# Tuning a minibinder against a Lactobacillus ferritin-like protein

The target is a DNA-binding ferritin-like protein from Lactobacillus. Its site is a mostly helical patch where an isoleucine and aromatic side chains lie among positively charged residues.

Target sequence: MAYPKTEQALNQIVADLTQAHMVVHQHHWYMLGHRFIKLHFYLDKVMAELADQQDTVAERLIEINGSPISTYEEVLDATKIPDQKGSWDLSMDERFQIILDAYKTIRDDYEEGIKVSAAEGDDSTNDMLIEFHTAVEKRIWLLAAELGQRPGAGE

The starting design is a helical minibinder of 86 residues: SADENVYEEMVEVFHIFKNKNGELAIEQALYIVTLLAKFKAAGRPGMTAEQAAKMKALLLRFKAENNSETIPEADFRRLLREALGL

Computed backbone of the complex, before any changes:
């Protein structure tokens, strides 16, 4: 079975997971101030989650006869997540807002993948993406809570 | 105090990494303590080299005495207070 729209959606997810991992890593390095210890390690957990999803989505793409993007140039060309230099001058709240926004982009990518995999009849991909979408929504809740926000704030 | 803040944040770090049984892998705790010493040496919140060495020794003793690869929260808190002098 060929799943061309599913393959395209999976590659968008791979690109944004890859970019989000670098964005989270950057703030993990540049963060300063109150709650540094907890939040430094919290972002290690966030990065591990992004890396696990990236690997799983890329391998599923291979399993359905697709080819994952795998270079920084391909990621940068495809990603919807901004590419910005690290800065010492951002507050912890500004950093977590950037990470939350990246996660909302990924949530929307999963929603598109769920739609197209259902339409193409790729039930196994659809099931995987629903599971990851659930995990991403939980992370959005927790990231928003760190900012003193409800998960739907600003939407 | 600075040490009380380290204690409180490390309890939160325990909850970030605890397994499904509510315990923290001792090897992970040792790694985290190593990083806290590096943070302090770099002028960030963390543990002094003396505090970190004491915490590592306490974790290794707990591992040996309990024949366990993981540590429950109550024991982690107790060892952490001892290492920080709280």
């Amino acid at each position: 079975m060929a799943y061309p729209k599913t393959e395209q959606a999976l590659n968008q997810i791979v690109a944004d997971l890859t970019q989000a991992h670098m964005v989270v890593h950057q703030h993990h390095w540049y963060m300063l101030g109150h709650r540094f210890i907890k939040l430094h390690f919290y972002l290690d957990k966030v990065m591990a989650e992004l890396a696990d999803q990236q690997d799983t989505v890329a391998e599923r793409l291979i399993e359905i006869n697709g080819s994952p993007i795998s270079t920084y140039e391909e990621v940068l060309d495809a990603t919807k997540i901004p590419d910005q230099k690290g800065s010492w001058d951002l507050s912890m709240d500004e950093r977590f807002q950037i990470i939350l926004d990246a996660y909302k982009t990924i949530r929307d990518d999963y929603e598109e993948g769920i739609k197209v995999s259902a339409a193409e009849g790729d039930d196994s991909t659809n099931d995987m993406l629903i599971e990851f979408h659930t995990a991403v929504e939980k992370r959005i809740w927790l990231l928003a809570a760190e900012l003193g926000q409800r998960p739907g704030a600003g939407e | 105090s600075a040490d009380e803040n380290v204690y409180e944040e490390m309890v939160e770090v325990f909850h970030i990494f605890k397994n499904k049984n509510g315990e923290l892998a001792i090897e992970q705790a040792l790694y985290i303590v190593t990083l806290l010493a590096k943070f302090k040496a770099a002028g960030r919140p963390g543990m002094t080299a003396e505090q970190a060495a004491k915490m590592k020794a306490l974790l290794l003793r707990f591992k040996a005495e309990n024949n366990s690869e993981t540590i429950p929260e109550a024991d982690f808190r107790r060892l952490l207070r001892e290492a920080l002098g709280l």

Binder helix 1 runs along target Ile37 and Phe41, bringing two glutamates up to target Arg35 and Lys38. Helix 2 and the following loop cover target Phe36, Ile37, His40 and Phe41.

All structures and binding effects here come from computation, not experiment. Each trial makes one or two swaps in the reference, the best design up to that point.

## Away from the contact surface

Trial 1 swaps binder Lys40 to Tyr and scores level with the starting design, which remains the reference. The position is on helix 2, but neither side chain keeps in contact with the target.

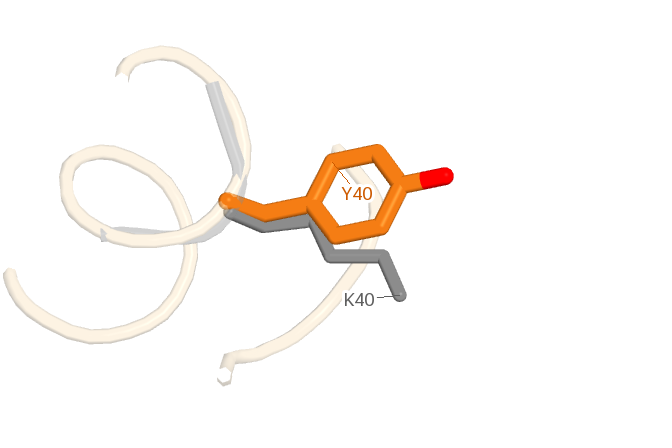
Binder Lys40 to Tyr, with the old side chain gray and the new one orange; target residues, blue in close-ups, are too distant to appear here. Only one of the repeated predictions is pictured each time, with dashes for its possible hydrogen bonds; the description keeps to bonds found in a majority of the models.

In trial 2, binder Phe76 to Tyr leaves the ranking essentially unchanged and is dropped. This helix 4 position stays off the interface with either ring. Binder Leu36 picks up a contact with target Phe41, to no evident benefit.

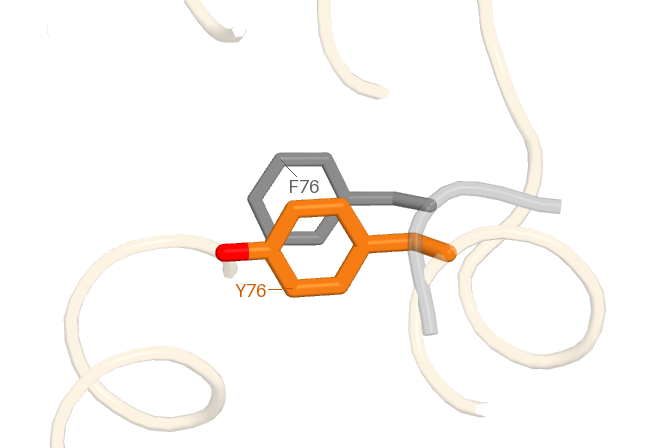
Binder Phe76 to Tyr, with no target residue near enough to show.

## Helix 2 and target Phe41

Binder Leu35 to Gln, in trial 3, ranks better and becomes the reference. Both side chains rest against target Phe41, so the contacts alone do not explain the gain. Perhaps the position is partly exposed, and glutamine can touch the ring while offering its amide to water.

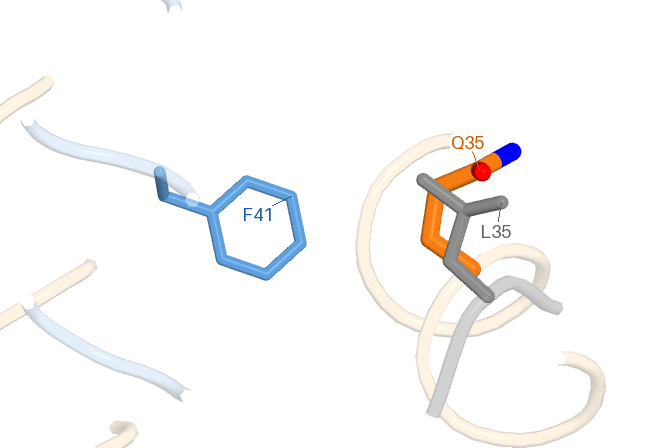
Binder Leu35 to Gln beside target Phe41.

Trial 4 combines binder Ile32 to Phe with Lys40 to Tyr. The predicted effect is positive, and both swaps are carried forward. Phe32 meets target Phe41 as the isoleucine did, while Tyr40 has no lasting partner on the target. Helix 1 contacts also shift: binder Met10 now reaches target Ile37 and Phe41, and binder Phe17 reaches target Lys45. In exchange, binder Val13 and Ile16 lose their packing against target Ile37 and Lys45, respectively.

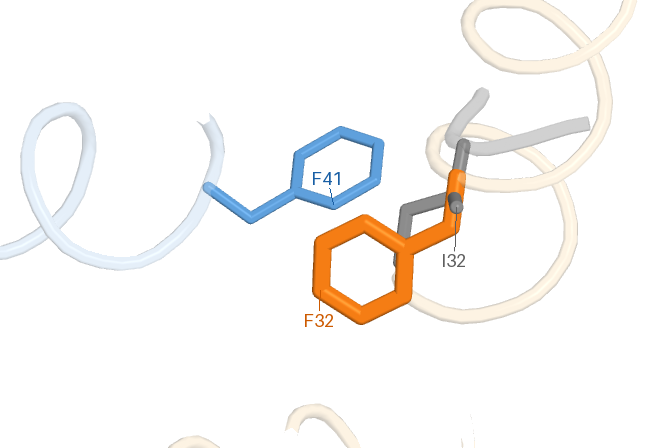
Binder Ile32 to Phe beside target Phe41.

Trial 5 returns binder Phe32 to Ile and scores below the reference, so Phe32 stays. Isoleucine still touches target Phe41, but binder Met10 loses both new contacts and helix 1 largely resumes its earlier packing. Since Tyr40 is present throughout, this isolates Phe32 as the useful swap in trial 4. Its larger ring plausibly helps the two helices close around the target's phenylalanine.

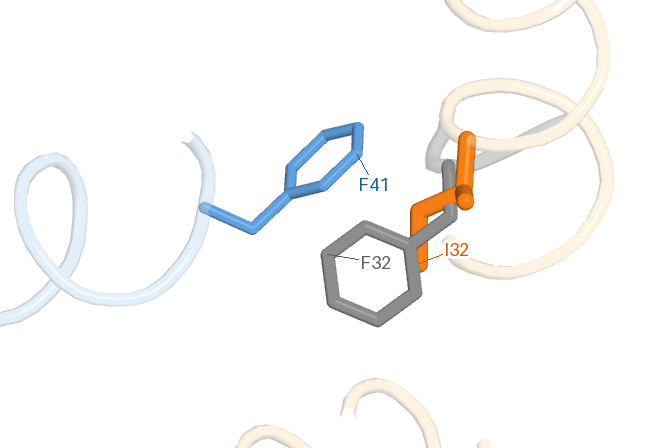
Binder Phe32 to Ile, with target Phe41.

## Helix 1 and the target backbone

In trial 6, binder Glu9 to Arg ranks far worse. The glutamate lies against target Arg35 and Ile37 and hydrogen-bonds to the backbone of target Ile37 and Lys38. Arginine keeps only the Ile37 packing, and binder Glu12 loses its salt bridges to target Arg35 and Lys38. A carboxylate suits the free backbone NH groups near the start of a helix; arginine cannot accept those bonds and is probably repelled by its basic neighbours.

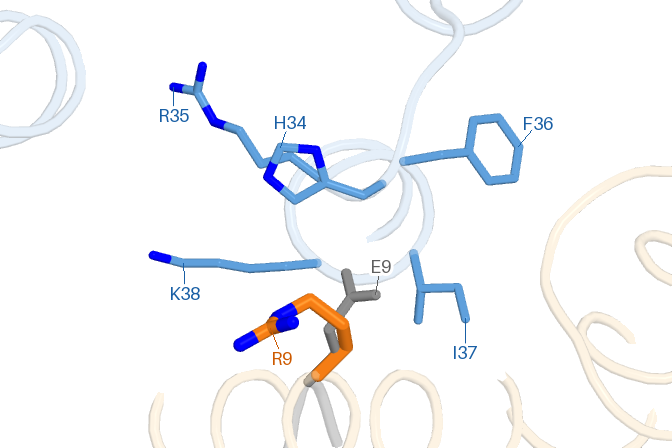
Binder Glu9 to Arg, with target His34 through Lys38.

Trial 7 pairs binder Glu9 to Phe with Gln35 to Gly, and the predicted effect is strongly negative. No reliable bound arrangement emerges, so there are no new contacts to interpret. Phenylalanine cannot make the glutamate's hydrogen bonds, and glycine may loosen helix 2, but their shares of the loss cannot be separated.

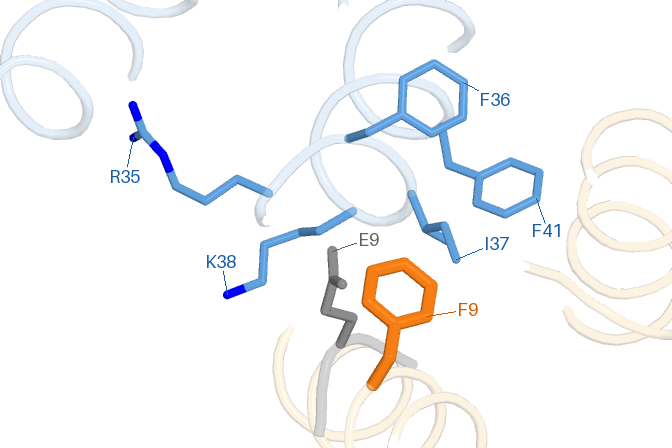
Binder Glu9 to Phe, with target Arg35 through Lys38 and Phe41.

Trial 8, binder Glu9 to His, scores far below the reference. Histidine touches target Arg35, Ile37 and Lys38, but its backbone hydrogen bond goes to target His34. The original backbone bonds are gone, as is the bridge from binder Glu12 to target Arg35. Polarity alone apparently does not replace the carboxylate.

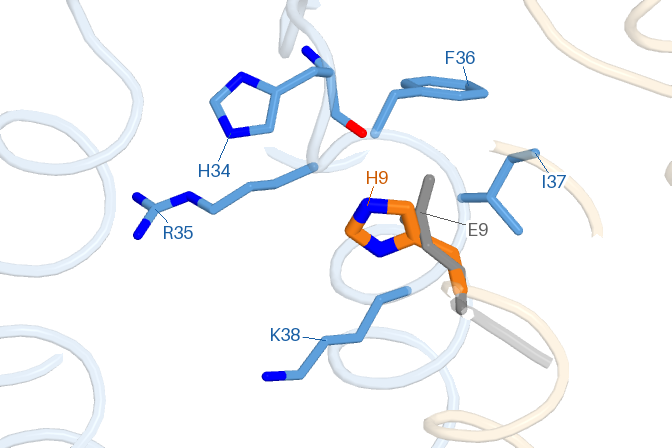
Binder Glu9 to His, with target His34 through Lys38.

## The aromatic face of the site

Binder Phe39 to Leu, in trial 9, ranks about even with the reference and is not kept. On helix 2, the phenylalanine spans target Phe36, His40 and Phe41. Leucine holds the first two, while binder Pro45 gains a contact with target Phe36. A smaller hydrophobic side chain seems sufficient here.

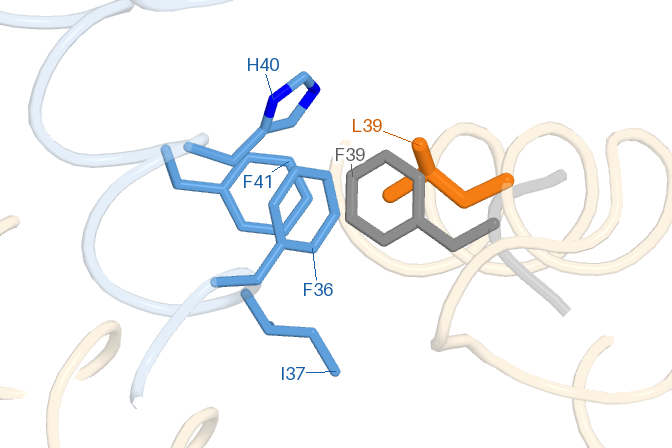
Binder Phe39 to Leu among target Phe36, Ile37, His40 and Phe41.

Trial 10 swaps binder Gln35 to Trp and ranks worse. Tryptophan also lies against target Phe41, so the contacts offer no clear cause. With glutamine ahead of both leucine and tryptophan, the position may prefer a flexible polar side chain to more hydrophobic surface.

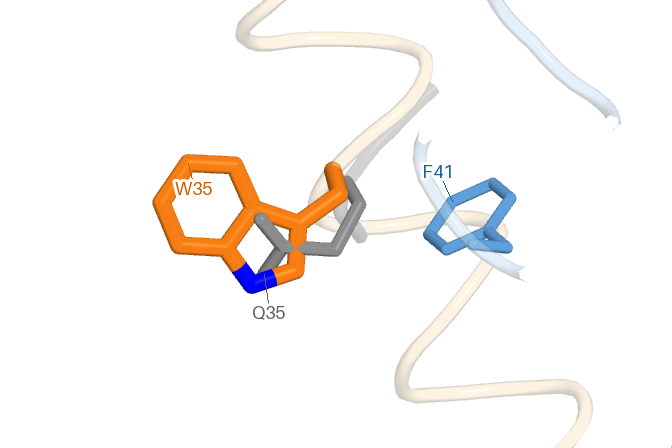
Binder Gln35 to Trp beside target Phe41.

## Around target Arg35 and Ile37

Trial 11 makes two binder swaps, Glu9 to Asp and Leu36 to Val, and scores far below the reference. Aspartate forms a salt bridge with target Arg35 but lacks the backbone hydrogen bonds. On helix 2, valine keeps target Ile37 and loses Phe41, while binder Met10 loses both. Polar anchoring and hydrophobic packing thus both appear to suffer.

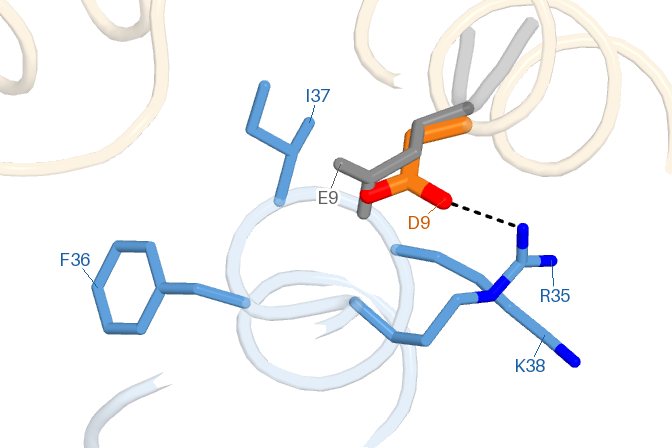
Binder Glu9 to Asp, one of two swaps, with target Arg35 through Lys38.

For binder Glu9 to Asp alone, in trial 12, the predicted effect is negative. Here aspartate touches only target Ile37. It has the same charge but one less methylene, suggesting that reach to the backbone matters too. The loss is smaller than in trial 11, implying that Val36 adds a cost there.

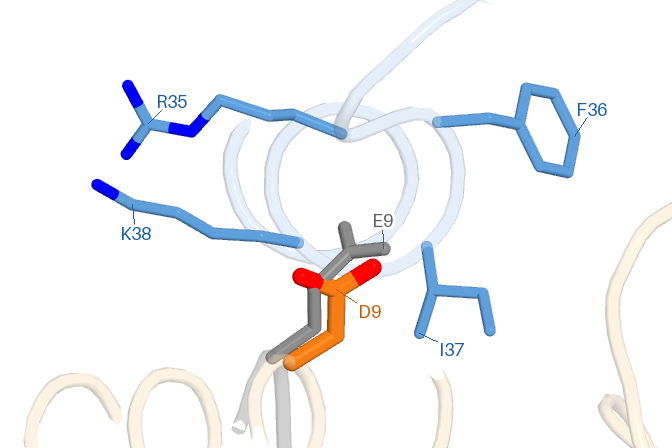
Binder Glu9 to Asp alone, with target Arg35 through Lys38.

## The binder loop and both contact helices

Trial 13, binder Glu12 to Gln with Arg44 to Met, ranks worse. Glutamine trades the salt bridges to target Arg35 and Lys38 for a hydrogen bond to Lys38. In the loop, methionine still leans on target Phe36 but lacks the arginine's hydrogen bond to the backbone of target Met31. Either loss, or both, could be responsible.

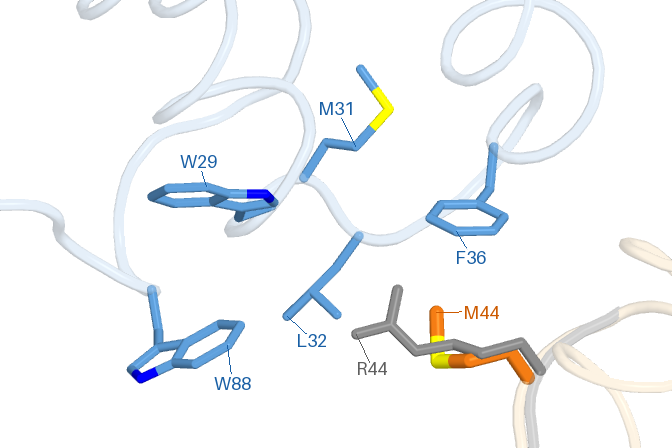
Binder Arg44 to Met near target Trp29, Met31, Leu32, Phe36 and Trp88.

With binder Phe32 to Val and Arg44 to Ile, trial 14 ranks far worse. The new side chains still touch target Phe41 and Phe36, respectively, but the bond to target Met31 disappears. Binder Met10 loses its contacts, echoing trial 5, and binder Val6 leaves target Ile37. This fits a need for bulk at position 32, though neither swap is isolated.

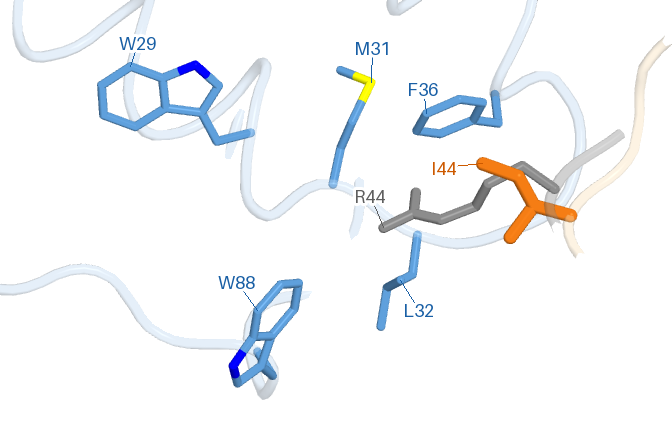
Binder Arg44 to Ile near target Trp29, Met31, Leu32, Phe36 and Trp88.

Trial 15 swaps binder Glu9 to His and Met10 to Trp, with a strongly negative predicted effect. The binder's placement is too uncertain to assign contacts. Tryptophan might crowd the methionine's place against target Ile37 and Phe41, but His9 is already very costly alone, so little can be concluded about position 10.

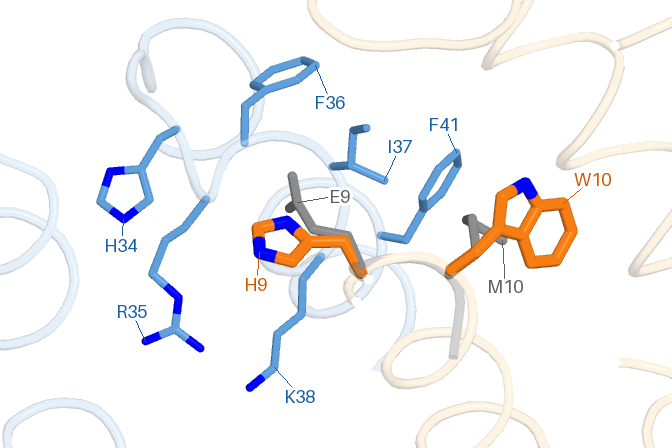
Binder Glu9 to His and Met10 to Trp, with target His34 through Lys38 and Phe41.

## What the target wants

The best design overall comes from trial 4 and carries Leu35 to Gln, Ile32 to Phe and Lys40 to Tyr. It ranks far better than the start, and its interface is predicted with confidence.

Final sequence: SADENVYEEMVEVFHIFKNKNGELAIEQALYFVTQLAKFYAAGRPGMTAEQAAKMKALLLRFKAENNSETIPEADFRRLLREALGL

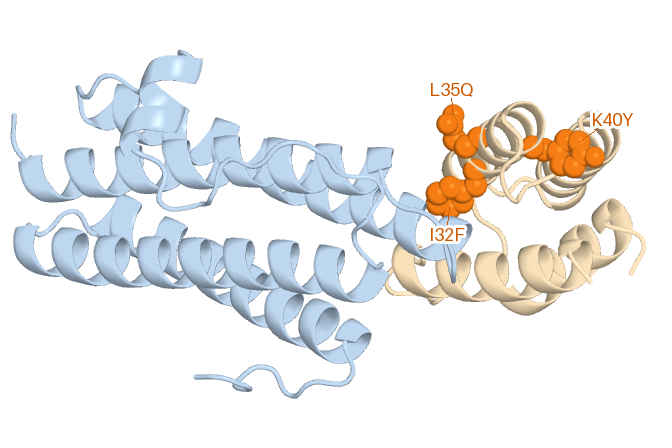
The final complex, with the target pale blue, the binder pale orange and side chains that differ from the start as orange spheres.

The predictions favor glutamate at binder position 9, with the charge and length to engage the backbone of target Ile37 and Lys38. They also favor a hydrophobic cover over target Ile37 and Phe41, built from binder Phe32, Leu36 and Met10, with polar Gln35 alongside. Binder Glu12 and Arg44 look worth keeping for their salt bridges and backbone bond, although that evidence comes from paired swaps.

Binder position 39 tolerates leucine as well as phenylalanine, and tyrosine at 40 or 76 makes little difference. The predictions disfavor a basic, aromatic or shorter residue at 9, a smaller branched one at 32 and probably 36, and tryptophan at 35.